Designing a minibinder against a Bacteroidota glycosyltransferase

The target is a glycosyltransferase family 2 protein from Bacteroidota.

Target sequence: MKKISVIVVSFNVKPYVEQCILSLRKALREIDSEVIVVDNCSTDGTAGYISSRYPDVKVLRNHVNCGFSKANNQAIRVSDSEYVLLLNPDTLVSEDAISGCLAFMDRQKDAGAVGLKMLQVDGVKAPESRRG

Starting binder sequence: MSEKLIKLIQIIFERLSQEDPKNEEDVYELVKQVLEEFNIPFVIEVAETEKGIHIILVRPPDEKSPLAIIAFRNKPRKEDEEEKKKTIIFIFRK

A model of the two together, with the target as the first chain:
Amino acid sequence: MKKISVIVVSFNVKPYVEQCILSLRKALREIDSEVIVVDNCSTDGTAGYISSRYPDVKVLRNHVNCGFSKANNQAIRVSDSEYVLLLNPDTLVSEDAISGCLAFMDRQKDAGAVGLKMLQVDGVKAPESRRG
Amino acid sequence: MSEKLIKLIQIIFERLSQEDPKNEEDVYELVKQVLEEFNIPFVIEVAETEKGIHIILVRPPDEKSPLAIIAFRNKPRKEDEEEKKKTIIFIFRK
């Protein structure tokens, strides 16, 4: 089981997907991870290009554009990881963003927010602290 | 994870992607709006890392662990619209 699966849904955004993948390689360098691209039937050669240039990236090819939700669900179902990161293909991820978020989430599991000041309240809502 | 929770996560992610909110307040309001539409009790918590990453956590009220986080940096106030660098990442526990 991987620590994190990164899921990217693409449709006719080949240059953006490549830049996204390159940023992910840096951000995932020290993390046990998988990257899954769901290509929603692109006509710009995205799926073939990514699978040939980045063989460690799992590419799922759809034969129609089934939309974001179904494509993401498809990848979530085949993912084998503790965490899932959903990412748009036009997003660039800084080198420390994923590791920082995972460290934060792991701290919340054991001891709550460490080093953060949070306006946390018991229950579903508090009178004033949730802006609503 | 239940199918209802997965659908909720997809809706939040899709709206974040479409609206591309610029700051913590806009992200918070969008997430809050979706959670209210689903009428599922959640706690929303707001935090910021020392590196300036804004974090919005969503968790069930009777659990300590977050179901999901939305992590992002506020966009510069004077950025031009040519900037295609989205900074929002959405992480959830499977």
């Amino acid at each position: 089981m991987k620590k994190i699966s990164v899921i990217v849904v693409s449709f006719n955004v080949k240059p953006y997907v490549e830049q996204c993948i390159l940023s992910l390689r840096k951000a995932l360098r020290e993390i046990d991870s998988e990257v899954i691209v769901v290509d929603n039937c692109s006509t710009d050669g995205t799926a073939g290009y990514i699978s040939s240039r980045y063989p460690d990236v799992k590419v799922l090819r759809n034969h129609v554009n089934c939309g974001f939700s179904k494509a993401n669900n498809q990848a979530i179902r085949v993912s084998d990881s503790e965490y899932v990161l959903l990412l748009n293909p036009d997003t660039l991820v800084s080198e420390d963003a994923i590791s920082g978020c995972l460290a934060f989430m792991d701290r919340q599991k054991d001891a709550g927010a460490v080093g953060l000041k949070m306006l946390q309240v018991d229950g579903v809502k508090a009178p004033e602290s949730r802006r609503g | 994870m239940s199918e209802k929770l997965i659908k909720l996560i997809q809706i939040i992610f899709e709206r974040l992607s479409q609206e591309d909110p610029k700051n913590e307040e806009d992200v918070y309001e969008l997430v809050k709006q979706v959670l209210e539409e689903f009428n599922i009790p959640f706690v929303i918590e707001v935090a910021e890392t020392e590196k300036g990453i804004h974090i919005i956590l969503v968790r069930p009220p009777d659990e300590k662990s977050p179901l999901a986080i939305i992590a992002f940096r506020n966009k510069p106030r004077k950025e031009d619209e040519e900037e295609k660098k989205k900074t929002i990442i959405f992480i959830f526990r499977k």

Nothing here comes from measurement; all structures and outcomes are computed predictions.

Q: Could Lys64Arg with Lys86Gln boost the starting binder's affinity for the target?

A: Yes, predicted binding improves, and both loop substitutions are kept. Lys64 only grazes target Gln108, whereas Arg64 hydrogen-bonds to the target backbone at Lys109 and Asp110 and rests against Gly112. Gln86 gives up a salt bridge with target Asp90 for faint contacts around Leu92. The binder also shifts, and neither substitution can take the credit alone.

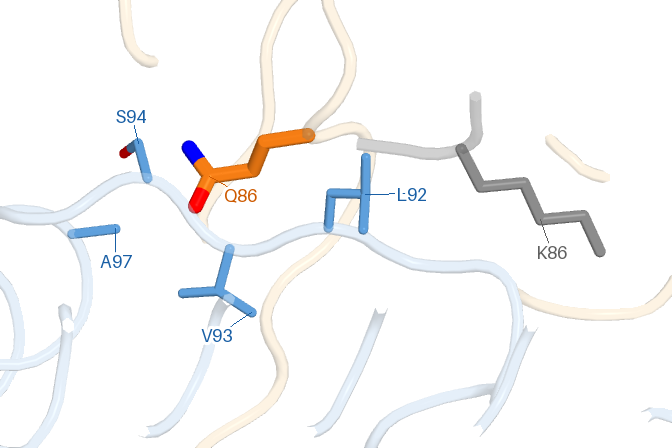
Lys86Gln near target Leu92, Val93, Ser94 and Ala97, with the old binder overlaid on the new pose (old side chain gray, new orange, target blue). Each close-up shows one of several predicted models, with close polar atoms joined by dashes; some don't hold up in repeat predictions, and the text doesn't count them.

Q: Does the Ile89Val variant still hold onto the target as well as before?

A: No, it is predicted to hold on less well and is dropped. Ile89, in the binder's fourth strand, lies against target Leu85, while valine meets target Cys101 instead. Being one carbon smaller, valine probably fills this hydrophobic patch less completely.

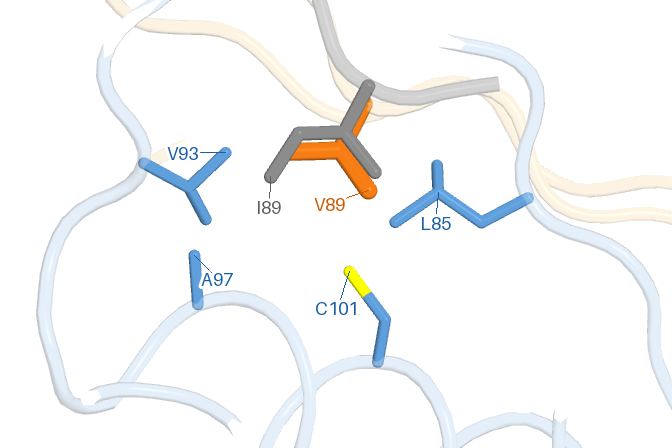
Ile89Val among target Leu85, Val93, Ala97 and Cys101.

Q: Would a variant with Arg64Tyr and Lys85Pro bind more weakly than the best design so far, or more strongly?

A: More weakly, by prediction. Tyr64 loses arginine's hydrogen bonds to the target backbone and only brushes target Gly112 and Leu116. Binder loop position 85 makes little contact either way. The lost bonds are a plausible cause, though proline may also constrain its loop.

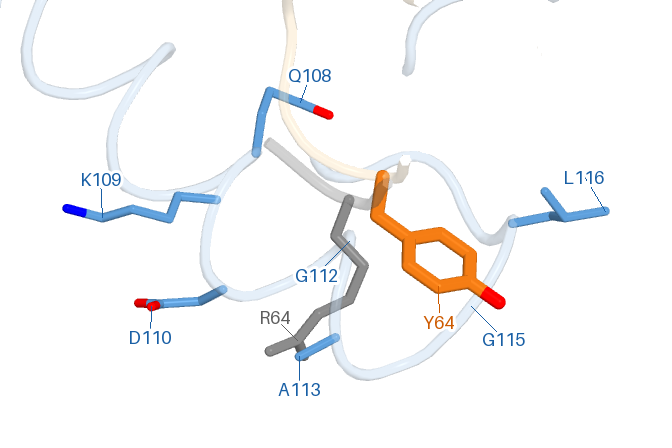
Arg64Tyr beside target Lys109, Asp110, Gly112 and Leu116.

Q: How does a variant with Phe13Ile, Glu45Thr, Pro61Tyr and Ile91Trp stack up against the best design so far?

A: Far behind in predicted binding, with no reliable placement on the target. Beforehand, Phe13 in the first helix contacts target Phe68, Leu86 and Leu87, and Ile91 in the fourth strand nestles among target Ile4, Tyr83, Leu85, Cys101 and Met105. Binder Glu45 meets target Leu116, and Pro61 has no lasting partner. Shrinking Phe13 or enlarging Ile91 could spoil the fit, but the effects cannot be separated.

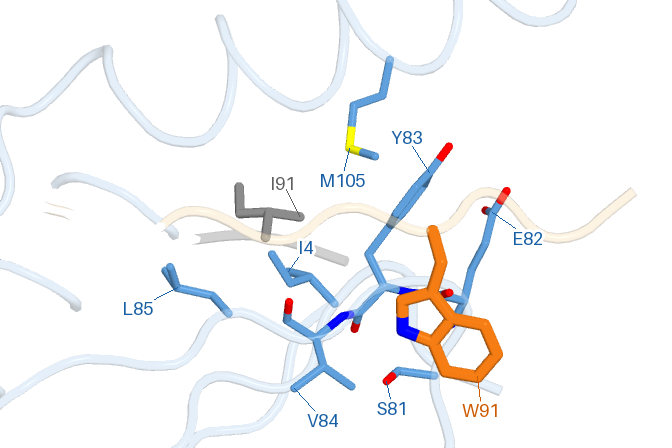
Ile91Trp overlaid on the earlier pose, near target Ile4, Tyr83, Leu85 and Met105.

Q: Does Glu50Gly with Ile89Val bring about stronger binding than that of the best design so far?

A: No, computed binding weakens. Binder loop position 50 has no stable target contact before or after, and Val89 still reaches target Leu85 in a shifted pose. The contacts explain little, although the result agrees with that of Ile89Val alone.

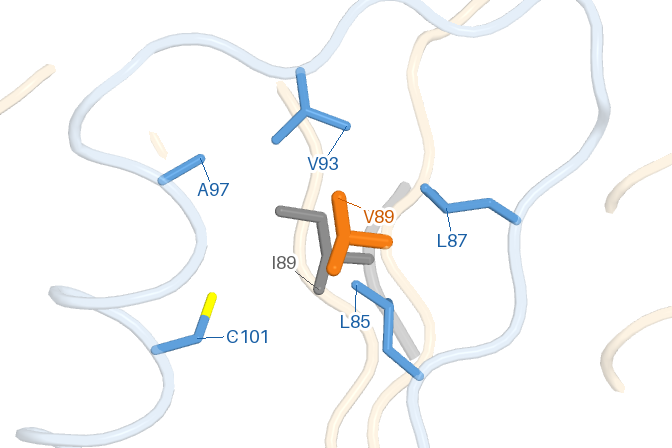
Ile89Val with target Leu85, Leu87, Val93, Ala97 and Cys101.

Q: Could Phe92Arg boost the binder's affinity?

A: No, predicted binding falls sharply, and the binder's position becomes uncertain. Phe92, in the fourth strand, pairs its backbone with target Val84 and sets its ring against target Ile76, Val84 and Leu86. That nonpolar surface probably cannot compensate for burying arginine's charge.

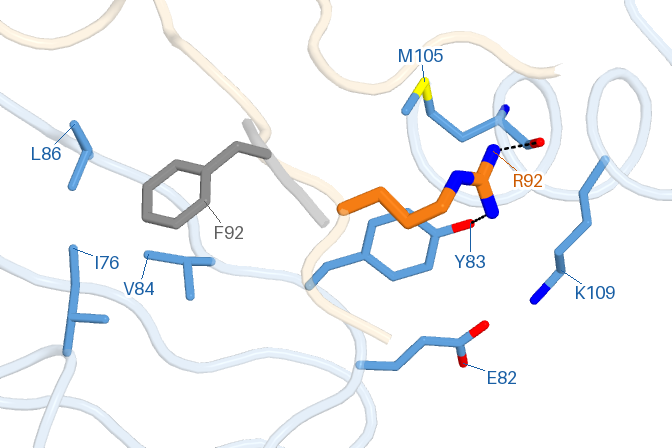
Phe92Arg near target Ile76, Val84 and Leu86.

Q: Does the Phe13Arg variant hold onto the target as well as the best design so far?

A: No, its modelled hold is much weaker. Arg13 hydrogen-bonds to target Asn88 but abandons the ring's contacts with target Phe68, Leu86 and Leu87. Binder Glu14 and Ser17 also lose their hydrogen bonds to target Ser69 and Asn88, respectively. A polar contact seems a poor exchange for this helix's hydrophobic anchor.

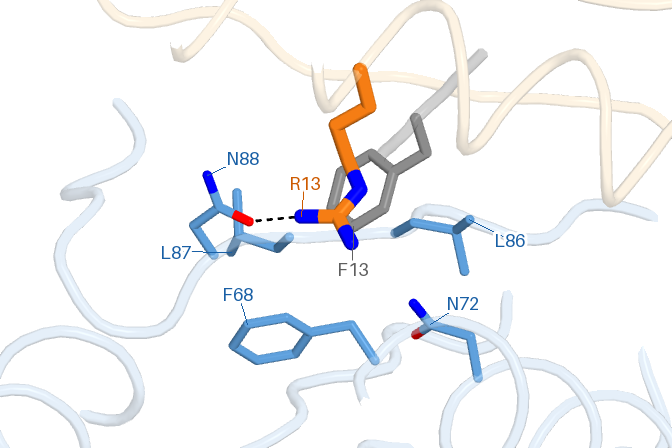
Phe13Arg among target Phe68, Leu86, Leu87 and Asn88.

Q: Would a variant with Ser17Asp and Lys85Asp bind more weakly or more strongly?

A: Far more weakly, according to the prediction. Ser17, in the first helix, hydrogen-bonds to target Asn88, whereas Asp17 merely skims target Phe68 and Asn88. Asp85 loses lysine's faint contact with target Leu92, and the binder moves. The missing hydrogen bond or the added negative charge could be responsible.

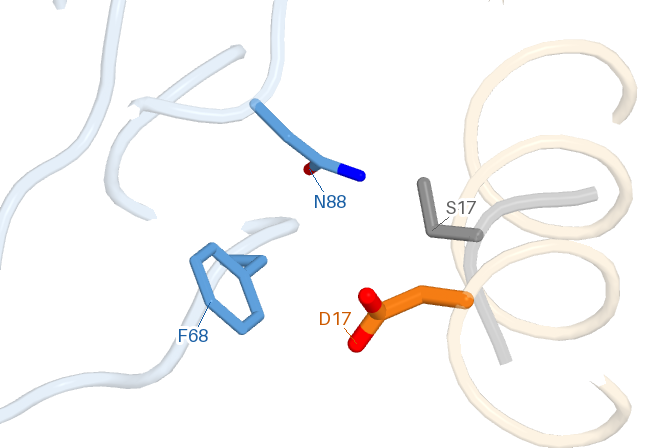
Ser17Asp beside target Phe68 and Asn88.

Q: How does the Phe90Gln variant stack up on binding?

A: It is predicted to fall behind the best design so far. This fourth-strand position keeps its backbone hydrogen bond to target Leu86, but its side chain no longer rests on that leucine. A polar amide probably suits these surroundings less well than a nonpolar group.

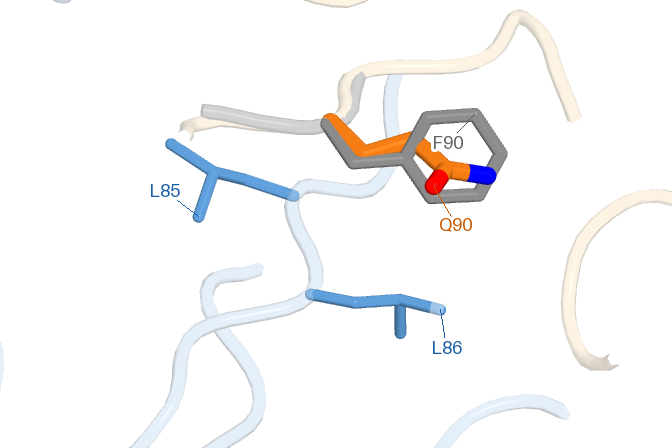
Phe90Gln beside target Leu85 and Leu86.

Q: Does Ile44Val with Gln86Val bring about stronger binding?

A: No, binding is expected to weaken. Ile44, in the first strand, lightly touches target Glu128, and Gln86 brushes target Leu92, Val93, Ser94 and Ala97. Neither valine keeps a steady contact, and the pose changes. Such marginal contacts offer no clear explanation.

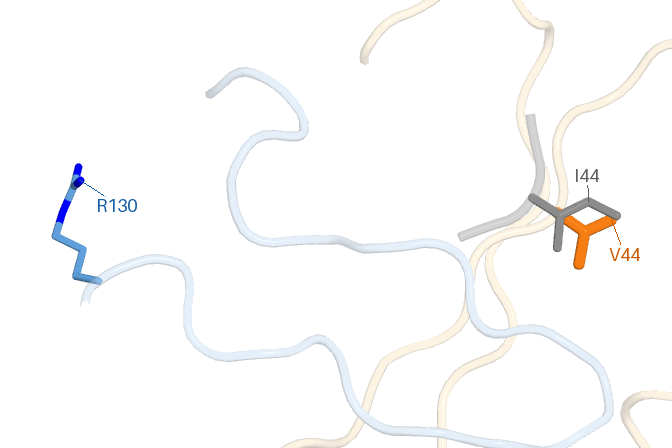
Ile44Val with target Arg130.

Q: Could Gln10Leu boost the binder's affinity?

A: Yes, predicted binding rises greatly, and this variant becomes the best design so far. Gln10, in the first helix, contacts target Asn72 and hydrogen-bonds to Asn73. Leucine gives up that bond but lies against both asparagines and reaches Ile76 on the same target helix. Close nonpolar packing appears to be worth more here than the hydrogen bond, even beside polar residues.

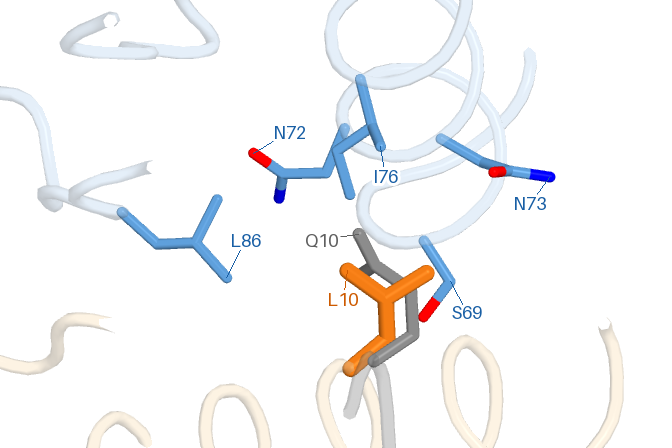
Gln10Leu near target Ser69, Asn72, Asn73 and Ile76.

Q: Does a variant adding Glu48Arg, Thr87Ala, Phe90Ile and Arg93Met still hold onto the target as well as before?

A: Yes, and even better in the prediction, so all four are kept. In the fourth strand, Ile90 loses the ring's contact with target Leu86 but preserves the backbone bond, while Met93 retains target Tyr83 and adds Lys109. Removing a positive charge near that lysine may help. Ala87 settles against target Thr91, and Arg48 only grazes target Phe104. As the binder shifts, its Ala47 and Ile53 meet target Phe104 and Ala97, respectively. No single substitution can be credited.

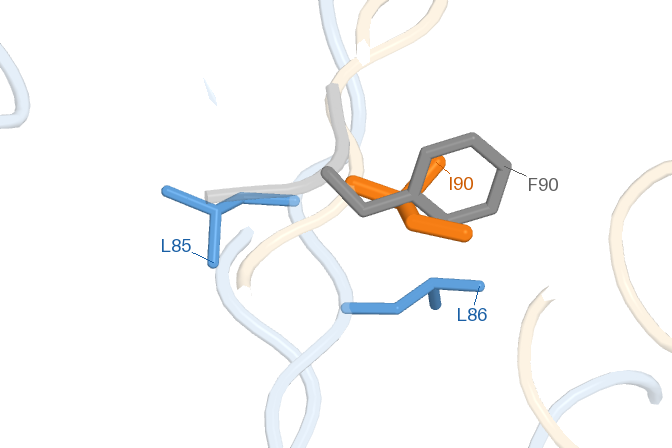
Phe90Ile beside target Leu85 and Leu86.

Q: Would a variant with Leu10Ala, Asn39Asp, Arg48Gln and Lys85Arg bind more weakly or more strongly?

A: More weakly, as modelled. Ala10 touches target Ser69 in place of Asn72 and Asn73. Binder positions 39 and 48 lose faint contacts, while Arg85 reaches target Tyr16 in an altered pose. Given the effect of Gln10Leu, losing the leucine is a likely cause, though it is not isolated here.

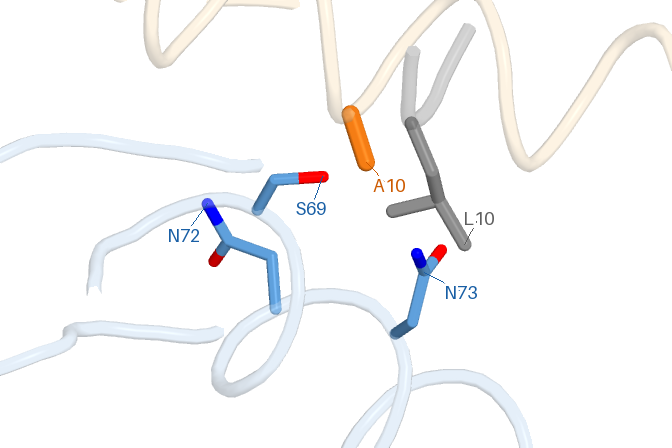
Leu10Ala near target Ser69, Asn72 and Asn73, with the old binder overlaid on the new pose.

Q: How does a variant with Ile89Val and Phe92Asp compare with the best design so far?

A: Its computed binding is far behind. Asp92 leaves target Ile76, Val84 and Leu86 for Tyr83 and a salt bridge with Lys109. Its backbone bond to target Val84 disappears, and binder Val89 replaces Ile90 as the backbone partner of target Leu86. The strand appears to slip out of register, plausibly because a charge displaces its hydrophobic anchor, though Val89 may contribute.

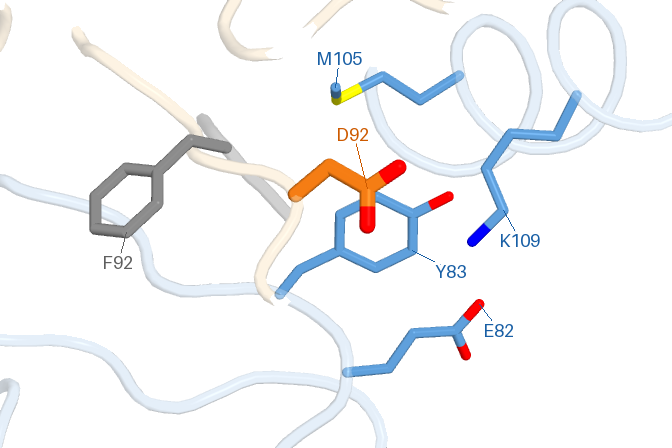
Phe92Asp near target Glu82, Tyr83, Met105 and Lys109, with the old binder overlaid on the new pose.

Q: Does Phe13Tyr bring about stronger binding?

A: No, predicted binding weakens. Tyrosine keeps the contacts with target Leu86 and Leu87, adds Phe68, and hydrogen-bonds to target Leu87 and Asn88, so the contacts alone do not explain the loss. Stripping water from the hydroxyl, or the accompanying shift of the binder, may cost more than these bonds return.

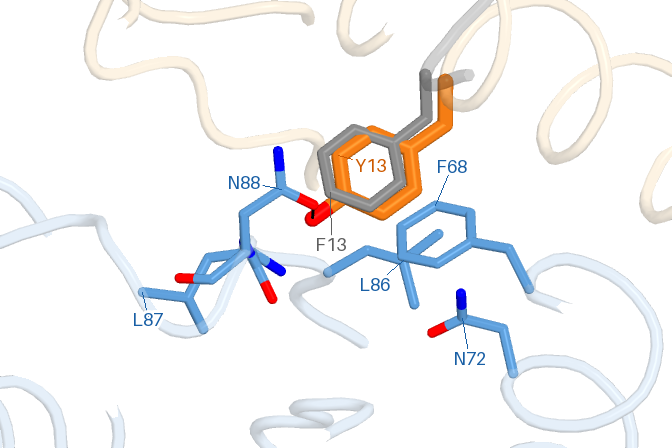
Phe13Tyr among target Phe68, Leu86, Leu87 and Asn88.

Q: Could Ile90Lys boost the binder's affinity?

A: No, binding is predicted to drop steeply, and no dependable bound arrangement emerges. Ile90 pairs its backbone with target Leu86. Lysine could in principle do the same, so its charged side chain is the likely problem, in keeping with the milder setback from glutamine here.

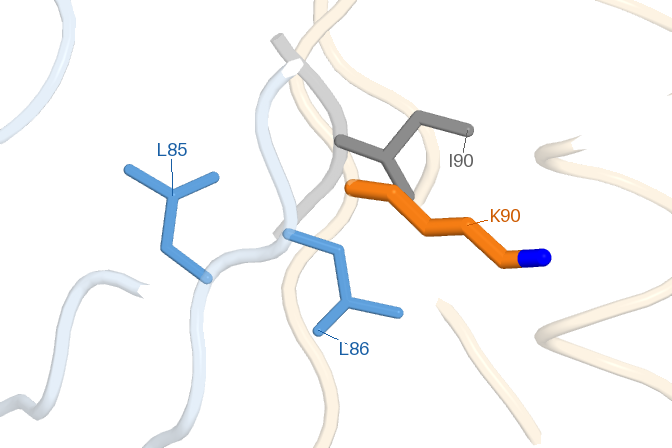
Ile90Lys beside target Leu85 and Leu86.

Q: Does a variant with Phe13Tyr and Ile89Val hold on as well as the best design so far?

A: No, it is expected to hold on less well. Tyr13 again hydrogen-bonds to target Leu87 and Asn88, and Val89 keeps isoleucine's partners, target Leu85 and Leu87. Binder Ile69 loses target Cys101, but other contacts form. The contacts give no clear reason, although each substitution also fares worse alone.

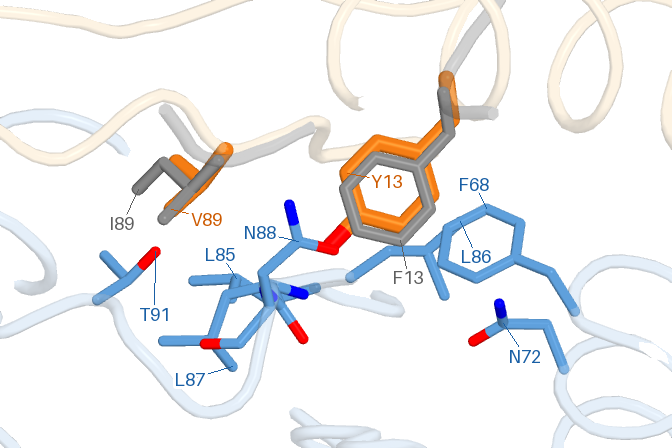
Phe13Tyr and Ile89Val with target Phe68, Leu85, Leu86, Leu87 and Asn88.

The best design overall carries Gln10Leu, Glu48Arg, Lys64Arg, Lys86Gln, Thr87Ala, Phe90Ile and Arg93Met. It is predicted to bind far better than the starting binder, through a confidently modelled interface.

Final sequence: MSEKLIKLILIIFERLSQEDPKNEEDVYELVKQVLEEFNIPFVIEVARTEKGIHIILVRPPDERSPLAIIAFRNKPRKEDEEEKKQAIIIIFMK

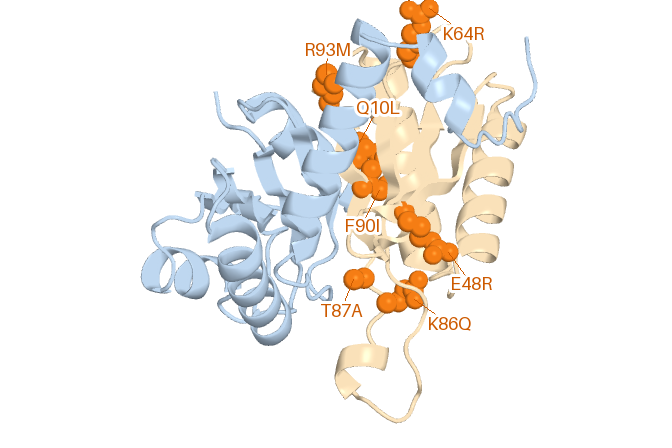
The whole final complex, with the target pale blue, the binder pale orange and the substituted side chains as orange spheres.

The predictions favor a binder whose fourth strand pairs with the target backbone, joining binder positions 90, 92 and 94 to target Leu86, Val84 and Glu82. They favor nonpolar side chains along that strand: Ile89 against target Leu85 and Leu87, isoleucine or phenylalanine at 90, and Phe92 against target Ile76, Val84 and Leu86. Binder Ile91 meets target Tyr83, Leu85 and Cys101, while binder Ile55, Leu57 and Ile69, which are never varied, cover target Phe104.

On the binder's first helix, the predictions favor Leu10 against target Asn72 and Asn73, and Phe13 against target Leu86 and Leu87. Binder Ser17, Arg64 and Met93 also look useful, though their evidence comes only from combined substitutions. The changes to avoid are arginine or tyrosine at binder position 13, valine at 89, polar or charged side chains at 90, and charges at 92. At these hydrophobic positions, a new hydrogen bond or salt bridge does not rescue predicted binding.